# Minibinder mutants against a Rosoideae RNA ligase/cyclic nucleotide phosphodiesterase family protein

The target is an RNA ligase/cyclic nucleotide phosphodiesterase family protein from Rosoideae.

Target sequence: MPISPEQEALEAQRDAQEVHRYAVWGIIPDNVLSRIKKVMEGLREEFGGPEVEPHITMVGSCLMTEDEAINTFRGACNAIKQFYCKVDNLETSQFYFQCVSLVIEISEDLRWETLRFAGCMGRPFPCMPHLSLLYGYLTEEEKKRAQEKVLAMDESITDLGFTLSRAALYRVNFADRTQKSWEKILECNLRVN

Starting binder: KERYMFYEGGMIPISVMERLLKFLEKVEKEDPEAKGLSEAQLAELRRQFSEEELAAIQGLFKANGIDLSSLAEVTINSVLEILQ

Structure prediction before any mutation:
């Protein structure tokens, strides 16, 4: 028996109310974006790994309907002031999403704004600011070579600074470690003052 | 130099999360088909981590919306999700 129009409408309404997982990325500004992408590309050429958009994760995981995510995201962006990010160091780790990363200095402004942003989303996220340059698993020897390669490509990258003034809401799937299936839903400006 | 994760419930050294991941990797090697920590593995976890560290780990998972009914449910993937 074919599905009735009423049943089709109910299923569409149910799908629209479906809960998904969302994250919030701080958008890397254009004045530093090409430098960061060039370093990431060089690392991928030697060590492999997926191509990913440069970002700073502000909120890592929220379970919401898409309408809830959009509304709370817009509210958070209206409440949160843009803030300065300064690279503190270049690090490697055993964590897949942080194999090679720029560690961001925890300033008072950054700490307050990121914790408050996550609080506005109703799901606090730990403040561990970083900008990943390479995803993957590398040996200790490979990690050392990767650090040397980053500095050879851009010796002053550890002095980099920039302002986060925009954020993006993504629908995410942590089973996809390449993040290619992650979908940007919208972008919003943070407050200027 | 010690790095920290800050969250509403406090802060936790990144090295604690690194040690947790290494512990879970050993558990997976010992028992690759298990869905969680055995009683013996949980006892070993409690020997390797202080009560303060374990409370911070549980608080961090709760703050990230990862619903663990007990420490026996912690997994490599749940750690990686927090550390994205």
């Amino acid at each position: 028996m074919p599905i009735s129009p009423e049943q089709e409408a109910l299923e569409a309404q149910r799908d629209a109310q479906e809960v998904h997982r969302y994250a919030v990325w701080g958008i890397i500004p254009d004045n530093v974006l090409s430098r960061i992408k060039k370093v990431m590309e060089g690392l991928r050429e030697e060590f492999g790994g997926p191509e990913v958009e440069p970002h700073i994760t502000m909120v890592g995981s929220c379970l919401m309907t898409e309408d809830e995510a959009i509304n709370t995201f817009r509210g958070a962006c209206n409440a949160i002031k843009q803030f300065y990010c300064k690279v503190d160091n270049l690090e490697t780790s055993q964590f897949y999403f942080q194999c090679v990363s720029l560690v961001i200095e925890i300033s008072e402004d950054l700490r307050w704004e990121t914790l408050r942003f996550a609080g506005c989303m109703g799901r606090p996220f730990p403040c561990m600011p970083h900008l990943s340059l390479l995803y993957g698993y590398l040996t200790e020897e490979e990690k050392k070579r990767a650090q040397e390669k980053v500095l050879a490509m851009d010796e002053s990258i550890t002095d980099l600074g920039f302002t986060l003034s925009r954020a993006a809401l993504y629908r995410v799937n942590f089973a996809d470690r390449t993040q290619k299936s992650w979908e940007k839903i919208l972008e919003c400006n943070l407050r200027v003052n | 130099k010690e790095r920290y994760m800050f969250y509403e419930g406090g802060m936790i050294p990144i090295s604690v999360m690194e040690r947790l991941l290494k512990f879970l990797e050993k558990v997976e090697k010992e028992d690759p088909e298990a869905k969680g920590l055995s009683e013996a593995q949980l006892a070993e976890l409690r020997r390797q981590f202080s009560e303060e560290e374990l409370a911070a780990i549980q608080g961090l998972f709760k703050a990230n919306g990862i619903d663990l009914s007990s420490l026996a449910e912690v997994t490599i993937n749940s750690v990686l999700e927090i550390l994205q």

All structures and binding outcomes here are computed predictions, with no measurements behind them.

## The binder's strand region and C-terminal end

Y7W ranks far worse than the starting design. Binder Tyr7, in a loop after the first strand, rests against target Pro126, but with tryptophan the binder cannot be placed reliably. The larger ring may not fit there.

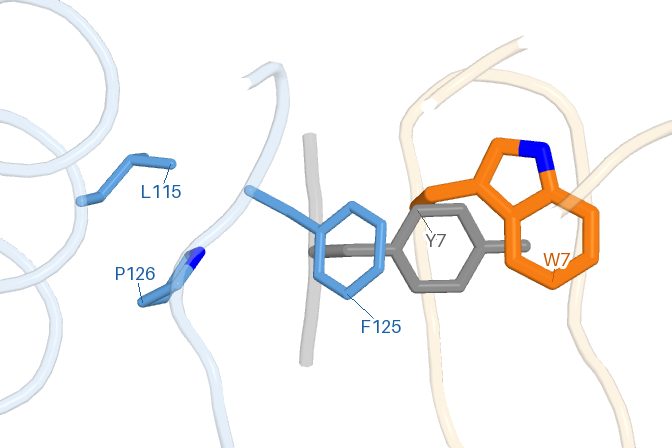
Y7W near target Leu115, Phe125 and Pro126, with the old side chain gray, the new one orange and target residues blue. Only one of the repeated predictions is pictured each time, with dashes for its possible hydrogen bonds; the text goes by what most predictions agree on, which may be fewer bonds.

L83F makes predicted binding far stronger and is carried forward. Binder Leu83, in the C-terminal loop, touches target Phe95 and hydrogen-bonds through its backbone to target Gln98. Phenylalanine keeps both interactions and also lies against Gln98, suggesting that a broad aromatic face suits the surface around Phe95. Elsewhere, binder Met17 reaches target Phe95 and binder Asn64 gains a hydrogen bond to target Arg123, while binder Glu18 and Gln84 lose hydrogen bonds.

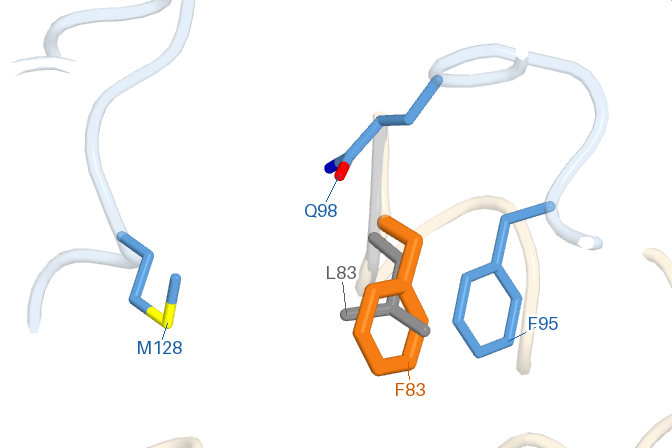
L83F with target Phe95, Gln98 and Met128.

F6W ranks about level with the best design so far and is not kept. In the binder's first strand, both Phe6 and its replacement only graze target Phe125, so the extra ring surface seems to go unused.

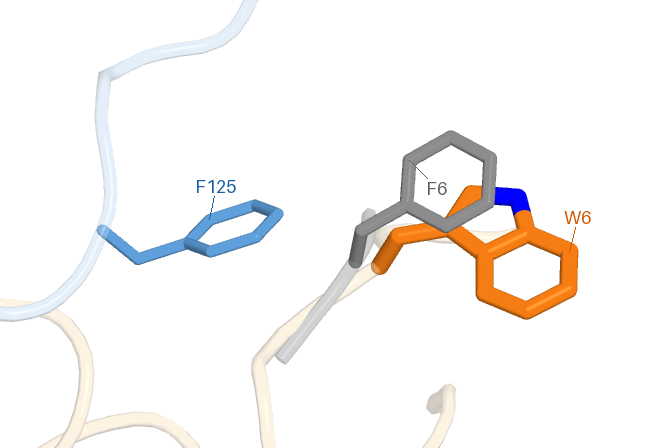
F6W beside target Phe125.

With E81H, predicted affinity is far lower. Binder Glu81, on helix 4, forms a salt bridge with target Arg21, hydrogen-bonds to target Ser61 and leans on target Phe174. The mutant yields no trustworthy complex, plausibly in part because histidine lacks the negative charge that complements the arginine.

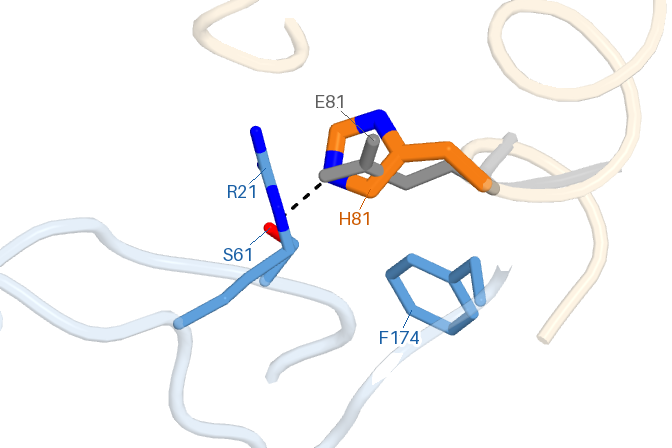
E81H with target Arg21, Ser61 and Phe174.

Q84S leaves predicted binding essentially unchanged. The binder's terminal Gln84 contacts target Thr57, Gly60 and Phe174, with its backbone bonded to target His130. Serine retains the His130 and Phe174 contacts, exchanges packing for hydrogen bonds at Thr57 and Gly60, and touches target Phe97. Contacts lost by binder Asn64 and Phe83 may offset any gain, and Gln84 stays.

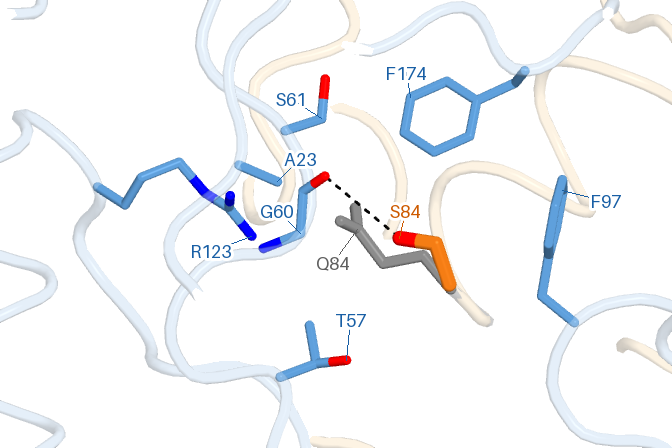
Q84S among target Thr57, Gly60, Phe97 and Phe174.

R3Y+E18T+E81Y is far inferior by the score. The changes replace binder loop residue Arg3, salt-bridged to target Glu91; binder Glu18, on helix 1 against target Gln94 and Phe95; and binder Glu81. No dependable binding mode emerges. Losing the pairing with target Arg21 is a likely contributor, given E81H, but the changes cannot be separated here.

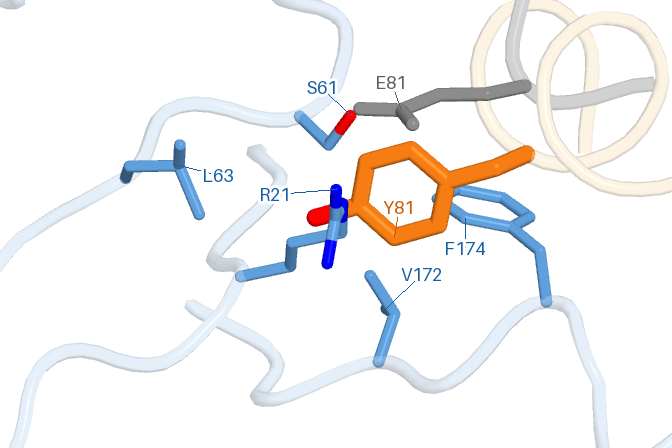
E81Y laid onto the earlier design's pose, near target Arg21, Ser61 and Phe174.

## The target loops around Arg123 and Phe95

The modelled interaction gets weaker with N64R. Binder Asn64, on helix 3, sits against target Arg123 and hydrogen-bonds to it through both side chain and backbone. Arginine gives up those bonds and only brushes target Arg123, Phe125 and Pro126. A long, positive side chain is probably a poor neighbor for another arginine.

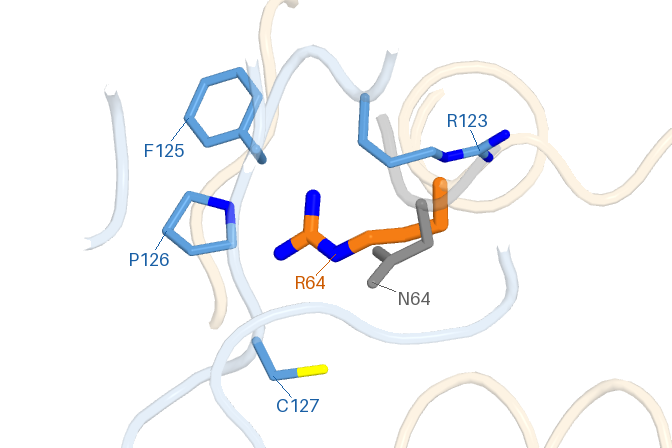
N64R with target Arg123, Phe125 and Pro126.

E18W ranks far worse than the best design so far. Tryptophan lies against target Gln94 and Phe95, as binder Glu18 does, and binder Ala63 even gains contact with target Phe125. The contacts do not explain the drop.

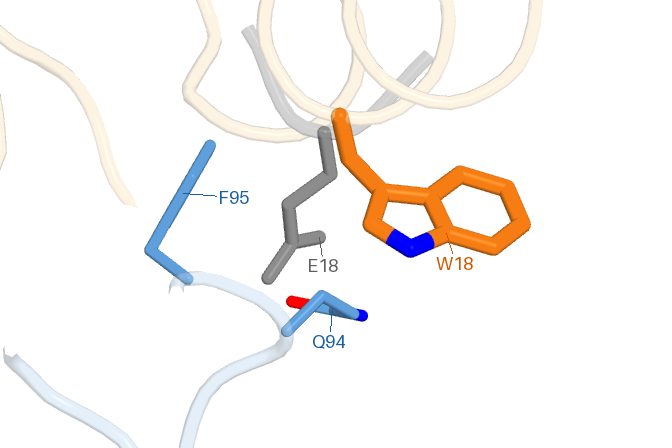
E18W beside target Gln94 and Phe95.

For L21Y+K62E+A63V, predicted affinity is about the same, and none of the changes is kept. On helix 1, binder Tyr21 preserves leucine's contacts with target Gln94 and Phe95 and adds a hydrogen bond to the backbone of target Tyr96. On helix 3, binder position 62 stays peripheral, while Val63 trades alanine's backbone bond with target Phe125 for packing against target Pro124 and Phe125. Binder Glu28 gains a salt bridge to target Arg177, but binder Met17 and Leu80 leave Phe95. Gains and losses may cancel.

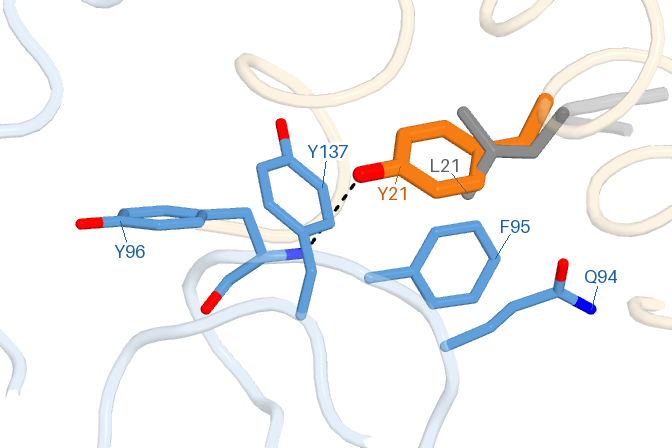
L21Y with target Gln94, Phe95, Tyr96 and Tyr137.

E18P+E25M+I82M gives far weaker predicted binding, and the binder's placement becomes uncertain. Beforehand, binder Glu25 and Ile82 only skim target Tyr137 and Cys127, respectively, whereas binder Glu18 rests on target Gln94 and Phe95. Proline lacks the backbone NH that a helix uses for hydrogen bonding and could distort helix 1, though it is not tested alone.

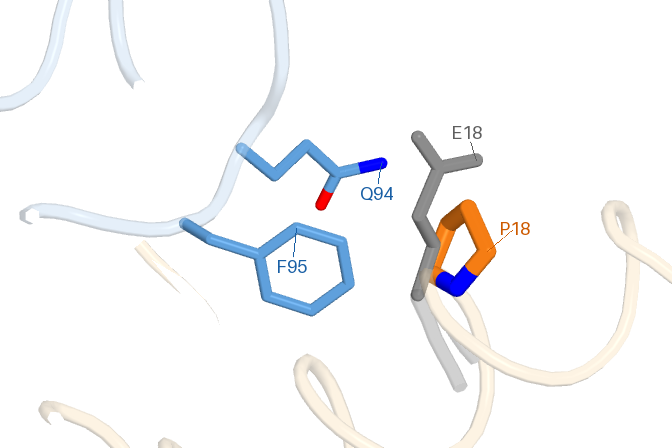
E18P laid onto the earlier design's pose, beside target Gln94 and Phe95.

Y4E+L80I+F83Q ranks far worse, with no reliable complex to inspect. In the best design so far, binder strand residue Tyr4 hardly reaches target Met128, while binder Leu80, on helix 4, lies across target Phe95, Tyr96 and Phe97. Removing the ring of binder Phe83 from beside Phe95 is a plausible cause, but the other changes may also matter.

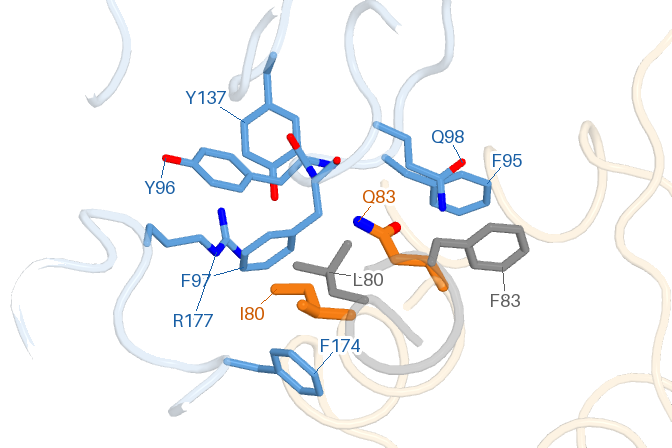
L80I+F83Q with target Phe95, Tyr96, Phe97 and Gln98.

With R3K+K62M+N64E, the modelled interaction gets far weaker. Binder Arg3 and Asn64 make polar contacts with target Glu91 and Arg123, respectively, while binder Lys62 is marginal near target Pro124. Lysine and glutamate would seem to complement those charges, yet the mutant has no convincing placement. Charge matching alone appears insufficient, and the responsible change is unknown.

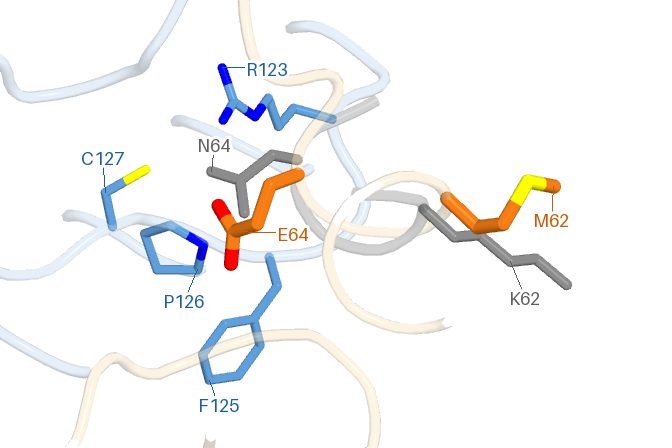
K62M+N64E laid onto the earlier design's pose, near target Arg123, Phe125 and Pro126.

## Binder helices 1 and 4 and the adjoining loop

E25Q ranks better and joins L83F in the best design so far. Binder position 25, on helix 1, makes only glancing contact with target Tyr137 as either residue, and binder Asn64 loses its backbone bond to target Arg123. Removing a charge at the interface edge might help, but the contacts do not account for the gain.

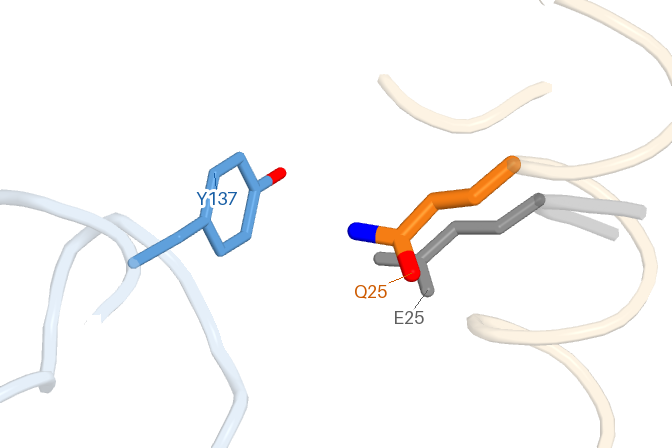
E25Q beside target Tyr137.

F6E+L80N+E81M has lower predicted affinity. Binder Glu6 contacts target Phe125 more fully than phenylalanine does. Binder Asn80 keeps target Phe97 but gives up leucine's contacts with target Phe95, Tyr96 and Arg177. Binder Met81 fits against target Arg21 and Phe174, without the salt bridge or the hydrogen bond to target Ser61. That loss agrees with the earlier results at position 81, although its share is not isolated.

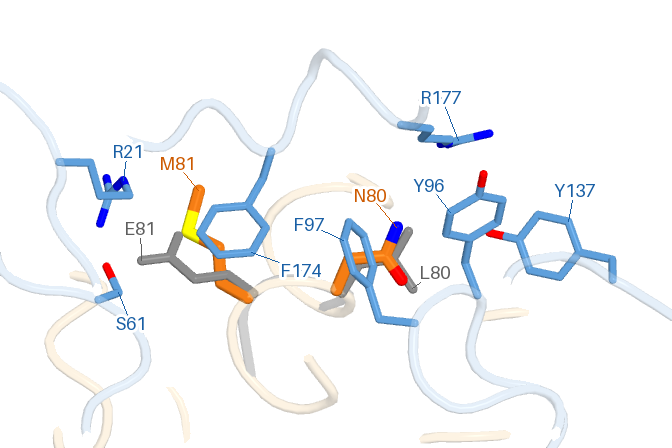
L80N+E81M with target Arg21, Ser61, Phe97 and Phe174.

F83Y is far inferior by the score. Binder Tyr83 still touches target Phe95, but the backbone hydrogen bond to target Gln98, present with both leucine and phenylalanine, disappears. Accommodating the added hydroxyl may shift the binder's loop.

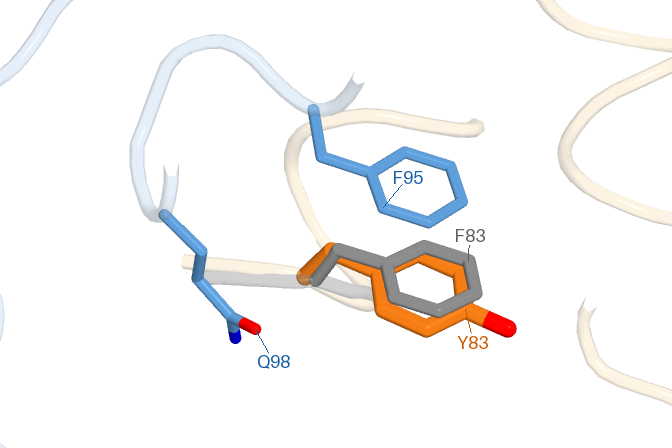
F83Y with target Phe95 and Gln98.

Predicted binding is far weaker with E81R. Binder Glu81 normally engages target Arg21, Ser61 and Phe174, and the mutant cannot be positioned with any certainty. Reversing the charge probably turns attraction to Arg21 into repulsion.

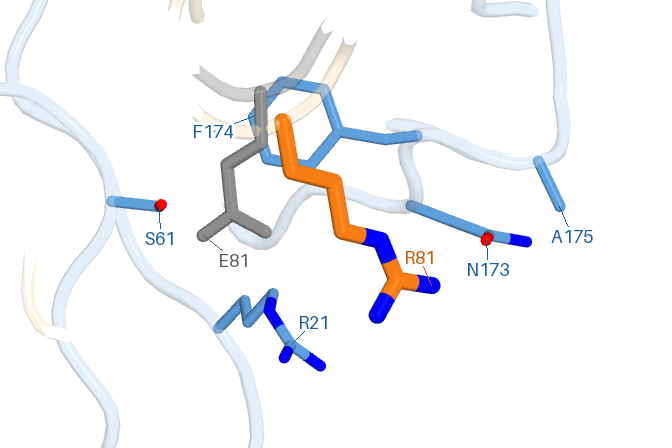
E81R laid onto the earlier design's pose, near target Arg21, Ser61 and Phe174.

N77D makes no clear difference to the ranking and is set aside. Binder Asn77, on helix 4, touches target Phe174 and Ala175 and hydrogen-bonds to target Arg177. Aspartate turns that bond into a salt bridge but loses Phe174. The lost packing, or the cost of stripping water from a charge, may balance the new attraction.

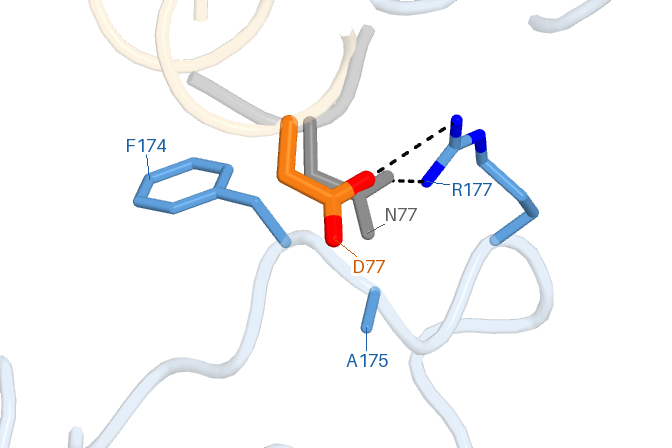
N77D with target Phe174, Ala175 and Arg177.

L21S+A63S+L80N has higher predicted affinity, and all three changes are kept. Like leucine, binder Ser21 contacts target Gln94 and Phe95, and it adds a hydrogen bond to the Gln94 backbone, as binder Glu18 and Gln25 now do too. Binder Asn80 gives up much of leucine's packing but keeps target Phe97 and hydrogen-bonds to target Tyr137 and the backbone of target Tyr96. Binder position 63 remains at the fringe, near target Arg123 and Pro124. L80N lacks these bonds in F6E+L80N+E81M, so its role seems to depend on context, and the credit belongs to the combination.

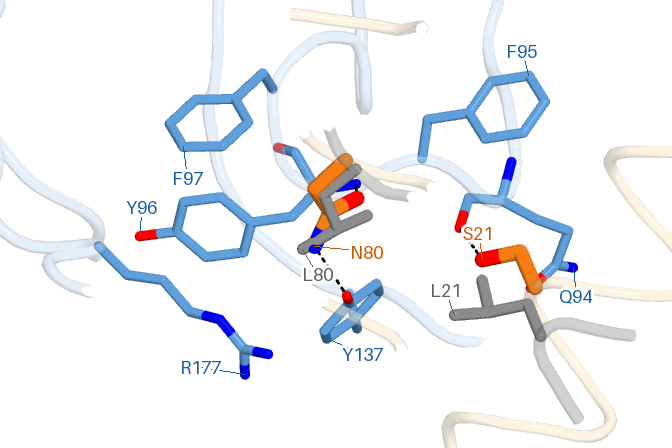
L21S+L80N with target Gln94, Phe95, Tyr96, Phe97 and Tyr137.

## The whole interface

The best design overall carries L21S+E25Q+A63S+L80N+L83F. It ranks far better than the start, and its interface is predicted with confidence.

Final binder: KERYMFYEGGMIPISVMERLSKFLQKVEKEDPEAKGLSEAQLAELRRQFSEEELAAIQGLFKSNGIDLSSLAEVTINSVNEIFQ

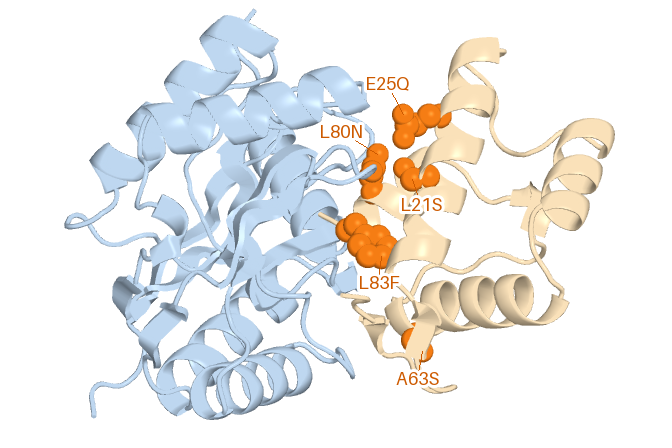
The whole final complex, with the target pale blue, the binder pale orange and side chains that differ from the start as orange spheres.

The predictions favor a binder that surrounds target Phe95 with nonpolar side chains, here binder Ile14, Met17, Val79 and Phe83. At position 83, phenylalanine is much preferred to leucine or tyrosine, with its backbone bonded to target Gln98. They also favor glutamate at binder position 81, facing target Arg21 and Ser61, since every mutant that replaces it ranks worse.

Around these anchors, the favored side chains are mostly polar. Binder Glu18, Ser21 and Gln25 bond to the backbone of target Gln94, and binder Asn80 to target Tyr96 and Tyr137, though Ser21 and Asn80 are supported only in combination with Ser63. Asparagine suits binder position 64 beside target Arg123, while positions 6, 77 and 84 tolerate the single changes tried.

The predictions argue against tryptophan at binder positions 7 and 18, tyrosine at 83, and arginine at 64 or 81, where it faces a target arginine. Proline within helix 1 is also suspect, on less direct evidence.